The target is a winged helix-turn-helix transcriptional regulator from Pseudomonadota.

Target sequence: MKSEQALETCLCMDLRAAAHRLTQLYDEAMAASGVSVTQFSQLHKLLTMDNPNLKDLAEVTGLDRSTLGRNIRVLEKKGLVTMQVGEDARSKNIQVTAKGKTVFKEAAPHWYAVQANLKDRIGEQGRNQLNHLLGELIGAAS

Starting nanobody (VHH), numbered sequentially along the chain: QVQLVESGGGLVQVGGSLRLSCVVSGSKVIDPDMGWYRQAPGKRREMVADIGFLDYIDYAGSVKGRFTISRDNAKKTSYLQMNNVKPEDTGVYYCRLKLFLDYWGQGTQVTVSS

All structures and binding outcomes here are computed predictions, and none comes from an experiment.

The first variant is I30→K, in the binder's CDR1. I30 lies against target M49 and D50 and makes a backbone hydrogen bond with target T48. The I30→K form is predicted to grip the target more tightly, and it becomes the template, the design on which further mutations are made. K30 keeps the same contacts, so they don't explain the gain. A positive charge may suit the neighborhood of acidic D50, although no salt bridge appears.

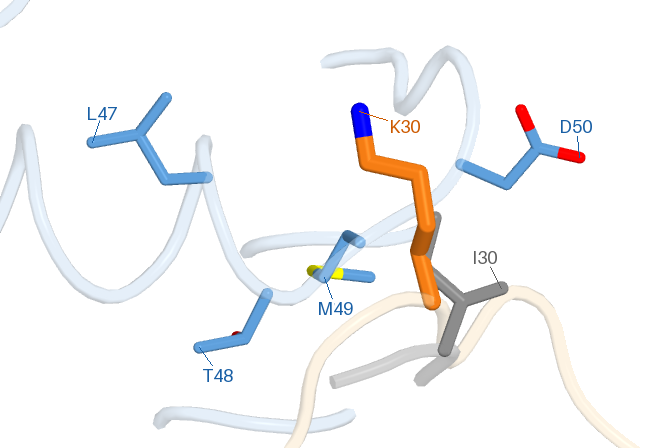
I30→K beside target T48, M49 and D50, with the old side chain in gray, the new one in orange and target residues in blue. Dashes in these pictures mark polar contacts in a single prediction; some don't hold up in repeat predictions, and the text doesn't count them.

Next comes K28→L + L54→Y. In CDR1, K28 forms a salt bridge with target D56 and hydrogen bonds to the backbones of D50 and N51; in CDR2, L54 rests on target K105. Together the mutations raise predicted affinity, and both enter the template. L28 gives up the salt bridge and the N51 bond but keeps the D50 bond and lies against M49 and D56. Y54 spreads across target F104, K105 and A108, while neighboring F53 trades target F40 and A108 for L47 and T48. Added nonpolar contact probably outweighs the lost polar bonds, though neither mutation can be credited alone.

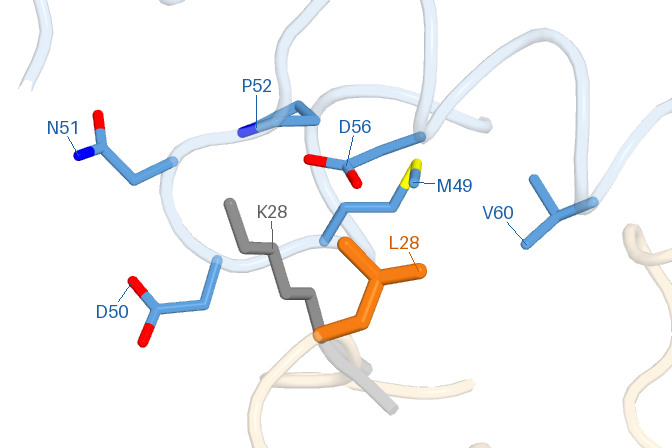
K28→L among target M49, D50, N51 and D56.

K30→Y + Y59→H replaces the lysine beside target M49 and D50, along with a CDR2 tyrosine that only grazes target E124. The pair sharply impairs predicted binding, and the template stays as it is. The variant has no reliable modelled placement on the target. A rigid ring at position 30 might disturb the backbone pairing with T48, but H59 could also be responsible.

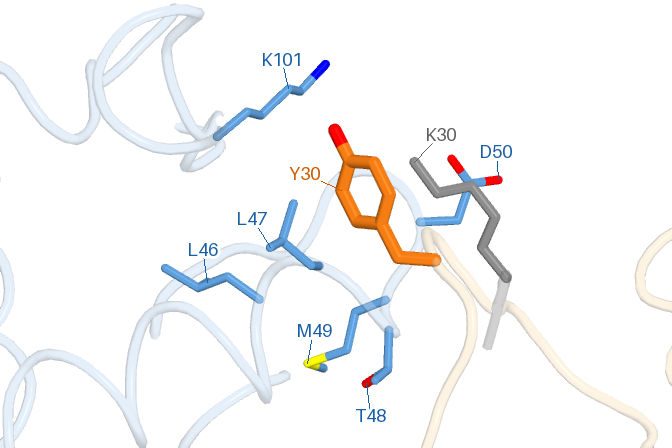
K30→Y near target T48, M49 and D50, with the variant superimposed on the template's pose.

D33→L changes a CDR1 aspartate that touches and hydrogen bonds to target H44. For this variant, predicted affinity declines steeply, so D33 is kept. No dependable binding arrangement emerges. Leucine is similar in size but cannot accept a hydrogen bond, which suggests that H44 needs a polar partner here.

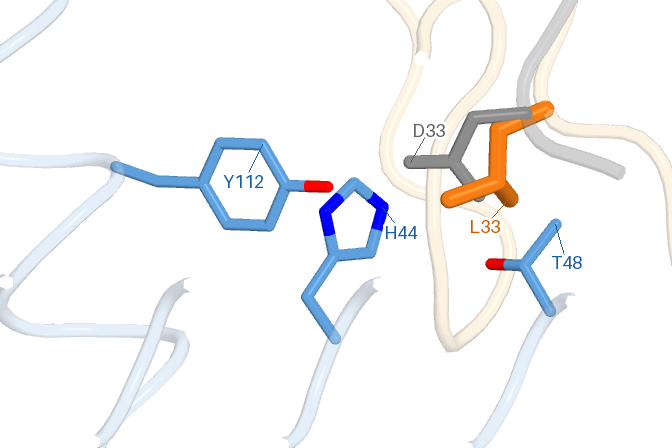
D33→L beside target H44, T48 and Y112.

Y56→K + F100→G removes two aromatic side chains from the binder: Y56 in CDR2 contacts target P109 and Y112, and F100 in CDR3 contacts target M49 and V60. Predicted affinity improves over the template, and both mutations are carried forward. K56 still leans on Y112, while G100 only brushes target K45 and T61. Meanwhile, binder F53 moves off L47 and T48 and onto target F40, A108 and W111. Shedding bulk may let the binder settle with F53 better seated, but the two contributions cannot be separated.

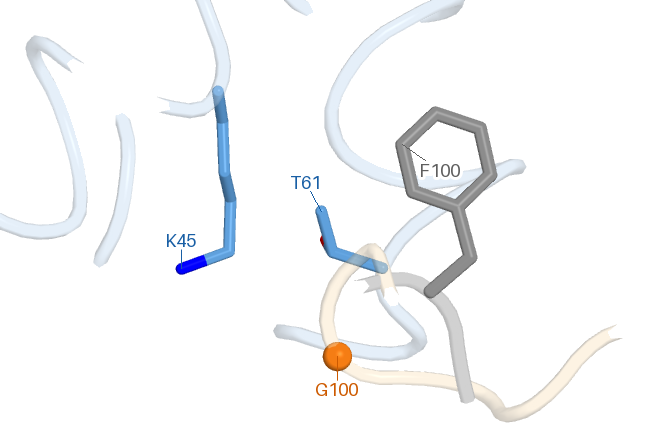
F100→G near target K45 and T61, with the earlier binder superimposed on the variant's pose.

F53→M + D58→N alters two CDR2 residues. F53 fills a pocket formed by target F40, H44, F104, A108, W111 and Y112, with a backbone hydrogen bond to Y112, and D58 forms salt bridges with target K119 and R127. This form is predicted to hold the target less tightly and is set aside. M53 retains the pocket contacts except A108, whereas neutral N58 loses the salt bridges and scarcely reaches K119. The missing charge and the missing ring are both plausible causes.

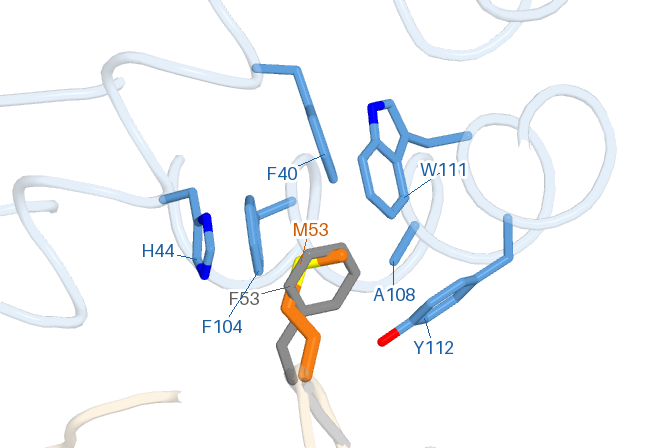
F53→M among target F40, H44, F104, A108, W111 and Y112.

F53→V + R96→H changes the same pocket residue and a CDR3 arginine that has only marginal contact with target N131. The combination greatly lowers predicted affinity, leaving the template unchanged. V53 reaches only target H44 and F104, and H96 makes no lasting contact. Elsewhere, binder Y54 leaves target A108, binder L99 leaves T48, and framework M47 loses its backbone bond to target N128. An underfilled pocket probably loosens the wider interface, although H96 may contribute.

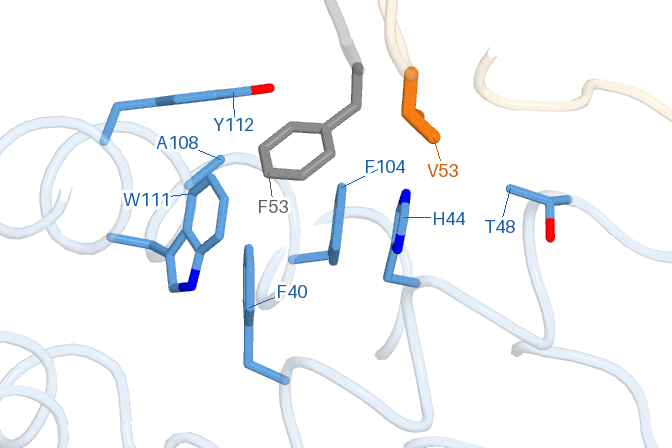
F53→V in the pocket lined by target F40, H44, F104, W111 and Y112.

S27→Q + F53→L pairs a mutation at a CDR1 serine that skims target D50 with another replacement of the pocket phenylalanine. Modelled binding is much weaker, and neither is adopted. Q27 remains as peripheral as the serine. L53 sits against target H44, L47, T48 and F104, losing F40, A108, W111 and Y112, and binder L99 again slips off T48. Position 53 is the likelier cause, since leucine offers hydrophobicity without the reach or flat face of a ring.

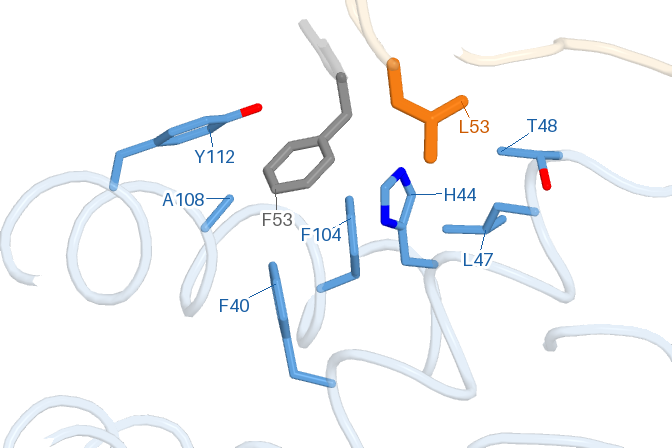
F53→L near target H44, L47, T48 and F104.

D31→N acts on a CDR1 residue whose backbone hydrogen bonds to that of target T48. Predicted affinity holds about steady, and the template retains D31. N31 preserves that bond and adds one to the backbone of target L47, with no evident benefit. The position seems to work through its main chain, with little need for the charge.

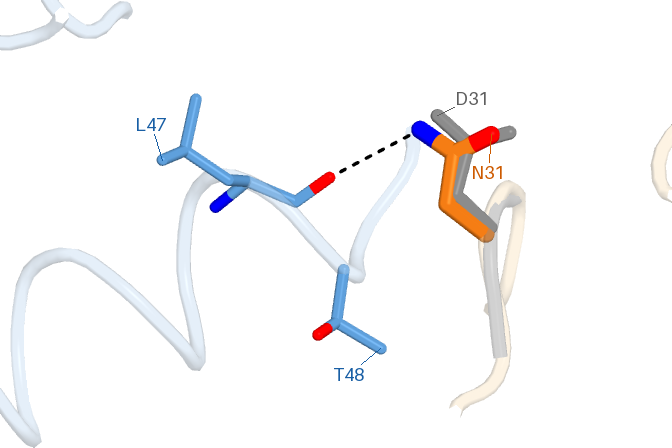
D31→N beside target L47 and T48.

S27→N + L99→V changes the serine at the edge of target D50 and a CDR3 leucine that contacts target T48 and V60. Predicted affinity is diminished relative to the template, which stands. N27 still makes only glancing contact, while V99 keeps V60 but exchanges T48 for M49. The shorter valine may span this surface less well, though its effect is not isolated.

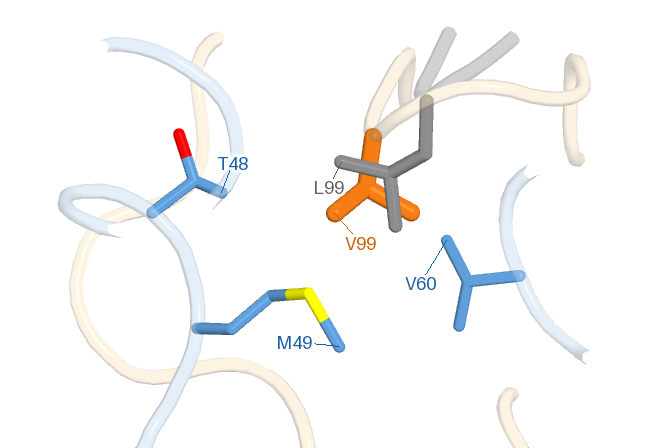
L99→V near target T48, M49 and V60.

F53→I changes only the residue in the target's aromatic pocket. This form is predicted to grip far less tightly and is dropped. I53 keeps target H44, F104 and Y112, including the backbone bond, but misses F40, A108 and W111, and binder L99 loses T48. With no second mutation involved, the result suggests that a branched aliphatic side chain cannot fill the space the ring occupies.

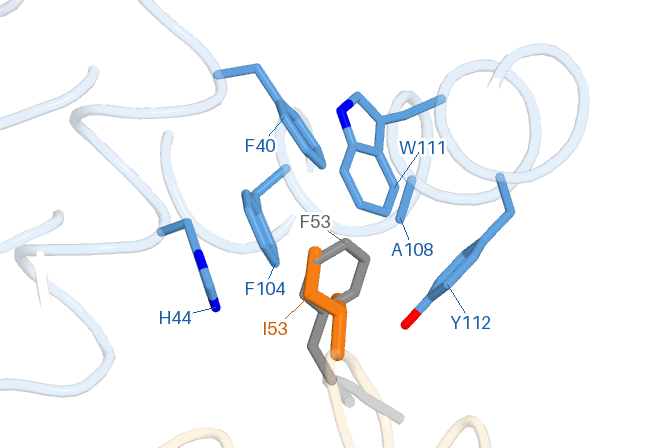
F53→I among target F40, H44, F104, A108, W111 and Y112.

F53→R puts a long, charged side chain in place of the ring lying between target F40, F104 and Y112. It lowers predicted affinity severely, so F53 stays. The modelled complex is too uncertain to assign contacts. Arginine has the length, but burying its charge in a largely nonpolar pocket with no acidic partner is probably costly.

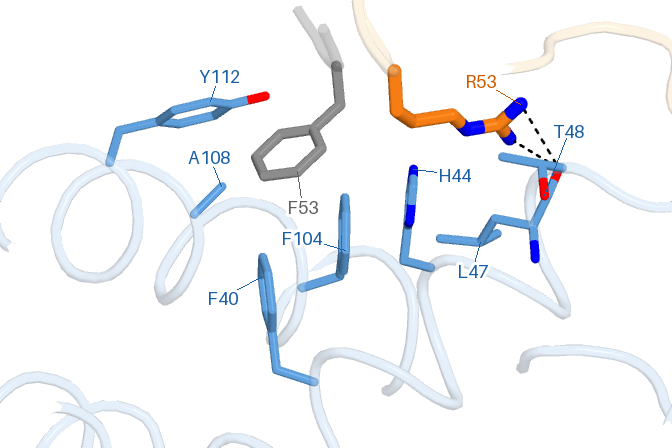
F53→R near target F40, H44, F104 and Y112.

Y54→P replaces the CDR2 tyrosine that covers target F104, K105 and A108. It badly impairs predicted binding and is not kept. P54 touches only target Y112, and binder F53 loses F40, A108 and W111. Besides removing the tyrosine's surface, proline restricts the backbone, which probably pulls the adjacent phenylalanine partly out of its pocket.

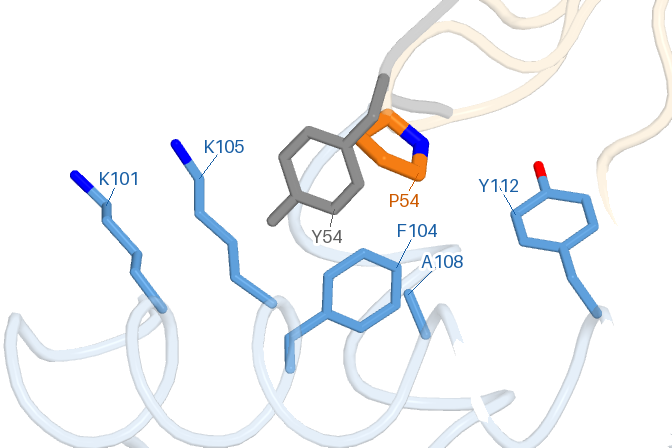
Y54→P near target F104, K105, A108 and Y112.

K30→I + L101→I restores the original residue beside target T48, M49 and D50 and alters a CDR3 leucine that rests on target V60, T61 and G62. Predicted affinity declines sharply, and the template is unchanged. No trustworthy pose is found, so contacts cannot explain the loss. Reversing the earlier gain at position 30 may be part of it, but the starting design did dock with I30, so I101 or the intervening mutations probably matter too.

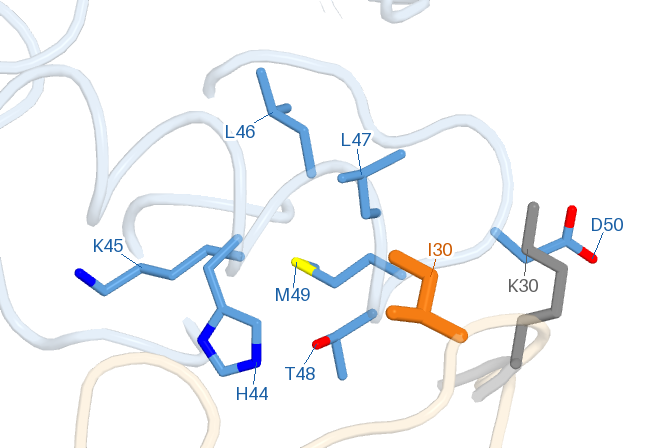
K30→I near target T48, M49 and D50, with the variant superimposed on the template's pose.

V29→L + D58→L changes a CDR1 valine in light contact with target T48 and M49, and the aspartate that pairs with target K119 and R127. Predicted affinity falls far below that of the template, which remains in place. L29 is as marginal as the valine. L58 touches K119 but cannot form salt bridges, and binder L99 loses T48. Together with the N58 variant, this points to a need for negative charge at position 58, although both came with a second mutation.

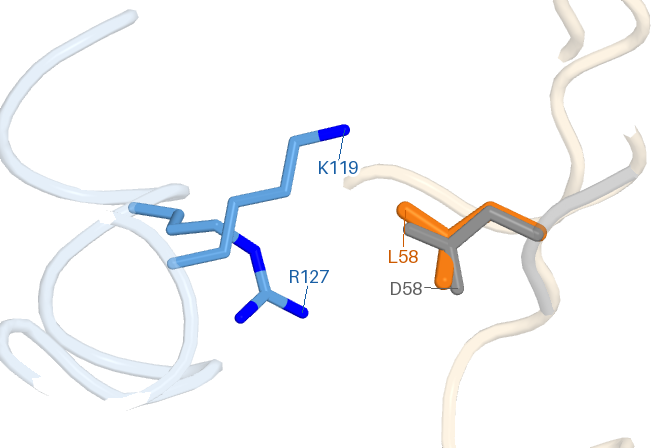
D58→L beside target K119 and R127.

F53→T puts a small polar residue where the ring contacts target F40, W111 and the rest of the pocket. This form is expected to bind much less tightly and is passed over. T53 hydrogen bonds to target H44 and touches F104, while binder Y54 loses A108 and binder L99 loses T48. The new hydrogen bond apparently cannot make up for a mostly empty pocket.

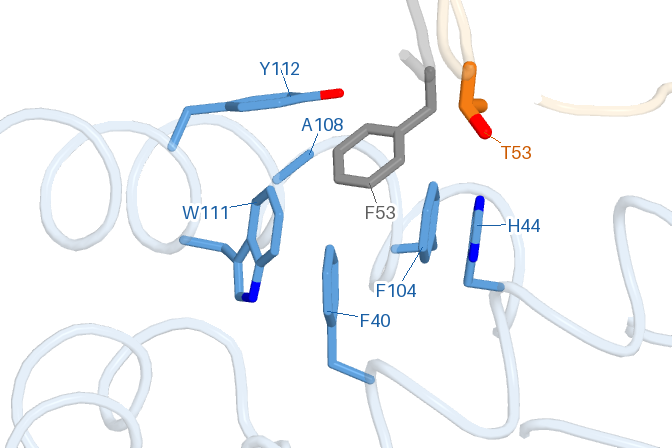
F53→T among target F40, H44, F104, W111 and Y112.

L99→P + L101→I changes both CDR3 leucines, the first lying on target T48 and V60 and the second on V60, T61 and G62. The pair lowers predicted affinity and does not enter the template. P99 shifts to target H44, I101 keeps only V60, and binder L28 picks up target P52. Reduced coverage around V60 is a likely cause. The complex still forms in the model, so I101 does not invariably prevent docking.

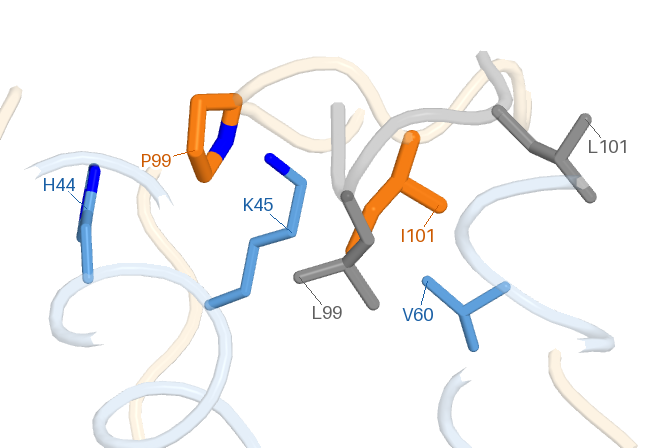
L99→P + L101→I near target H44, K45 and V60, with the earlier binder superimposed on the variant's pose.

Y54→S shrinks the side chain lying across target F104, K105 and A108. Predicted binding weakens, and Y54 is retained. S54 makes no persistent contact with the target, but binder F53 stays seated. That may be why the loss is milder than with proline, and it suggests that the tyrosine contributes through its own surface.

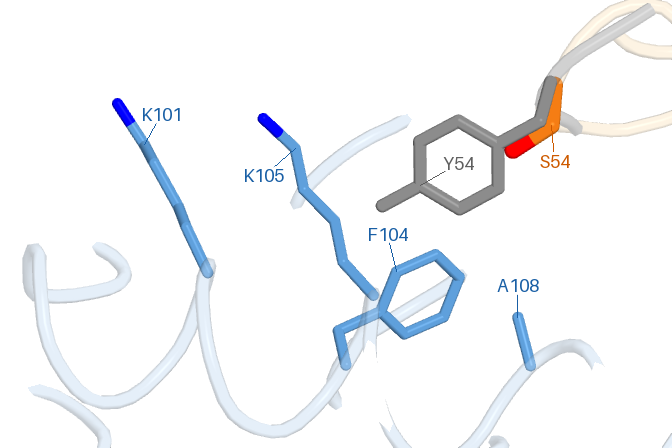
Y54→S near target K101, F104, K105 and A108.

The best design overall carries K28→L + I30→K + L54→Y + Y56→K + F100→G. It is predicted to bind far better than the starting nanobody, and its interface is modelled with confidence.

Final sequence: QVQLVESGGGLVQVGGSLRLSCVVSGSLVKDPDMGWYRQAPGKRREMVADIGFYDKIDYAGSVKGRFTISRDNAKKTSYLQMNNVKPEDTGVYYCRLKLGLDYWGQGTQVTVSS

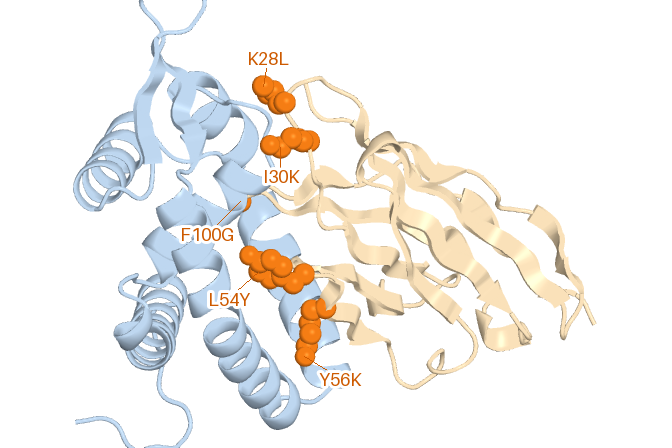
The final complex, with the target in pale blue, the binder in pale orange and side chains that differ from the start as orange spheres.

Against this target, the predictions most clearly favor phenylalanine at binder position 53, filling the pocket of target F40, H44, F104, A108, W111 and Y112. Every variant with an aliphatic, polar or charged replacement fares worse. They also favor a large side chain such as tyrosine at 54, over target F104, K105 and A108, and disfavor serine and especially proline there. Binder D33 appears to be needed as a polar partner for target H44 and, on less direct evidence, binder D58 as an acid facing target K119 and R127. Leucine is best avoided at both.

In CDR1, the favored arrangement preserves backbone pairing with target T48 and D50, with leucine at 28, lysine at 30 and either aspartate or asparagine at 31. In CDR3, the predictions favor leucines at 99 and 101 around target V60, on evidence from paired mutations. Aromatic bulk is not useful everywhere: the preferred design has lysine at 56 and glycine at 100, and its gain in predicted affinity comes with a fuller fit of F53 in the pocket.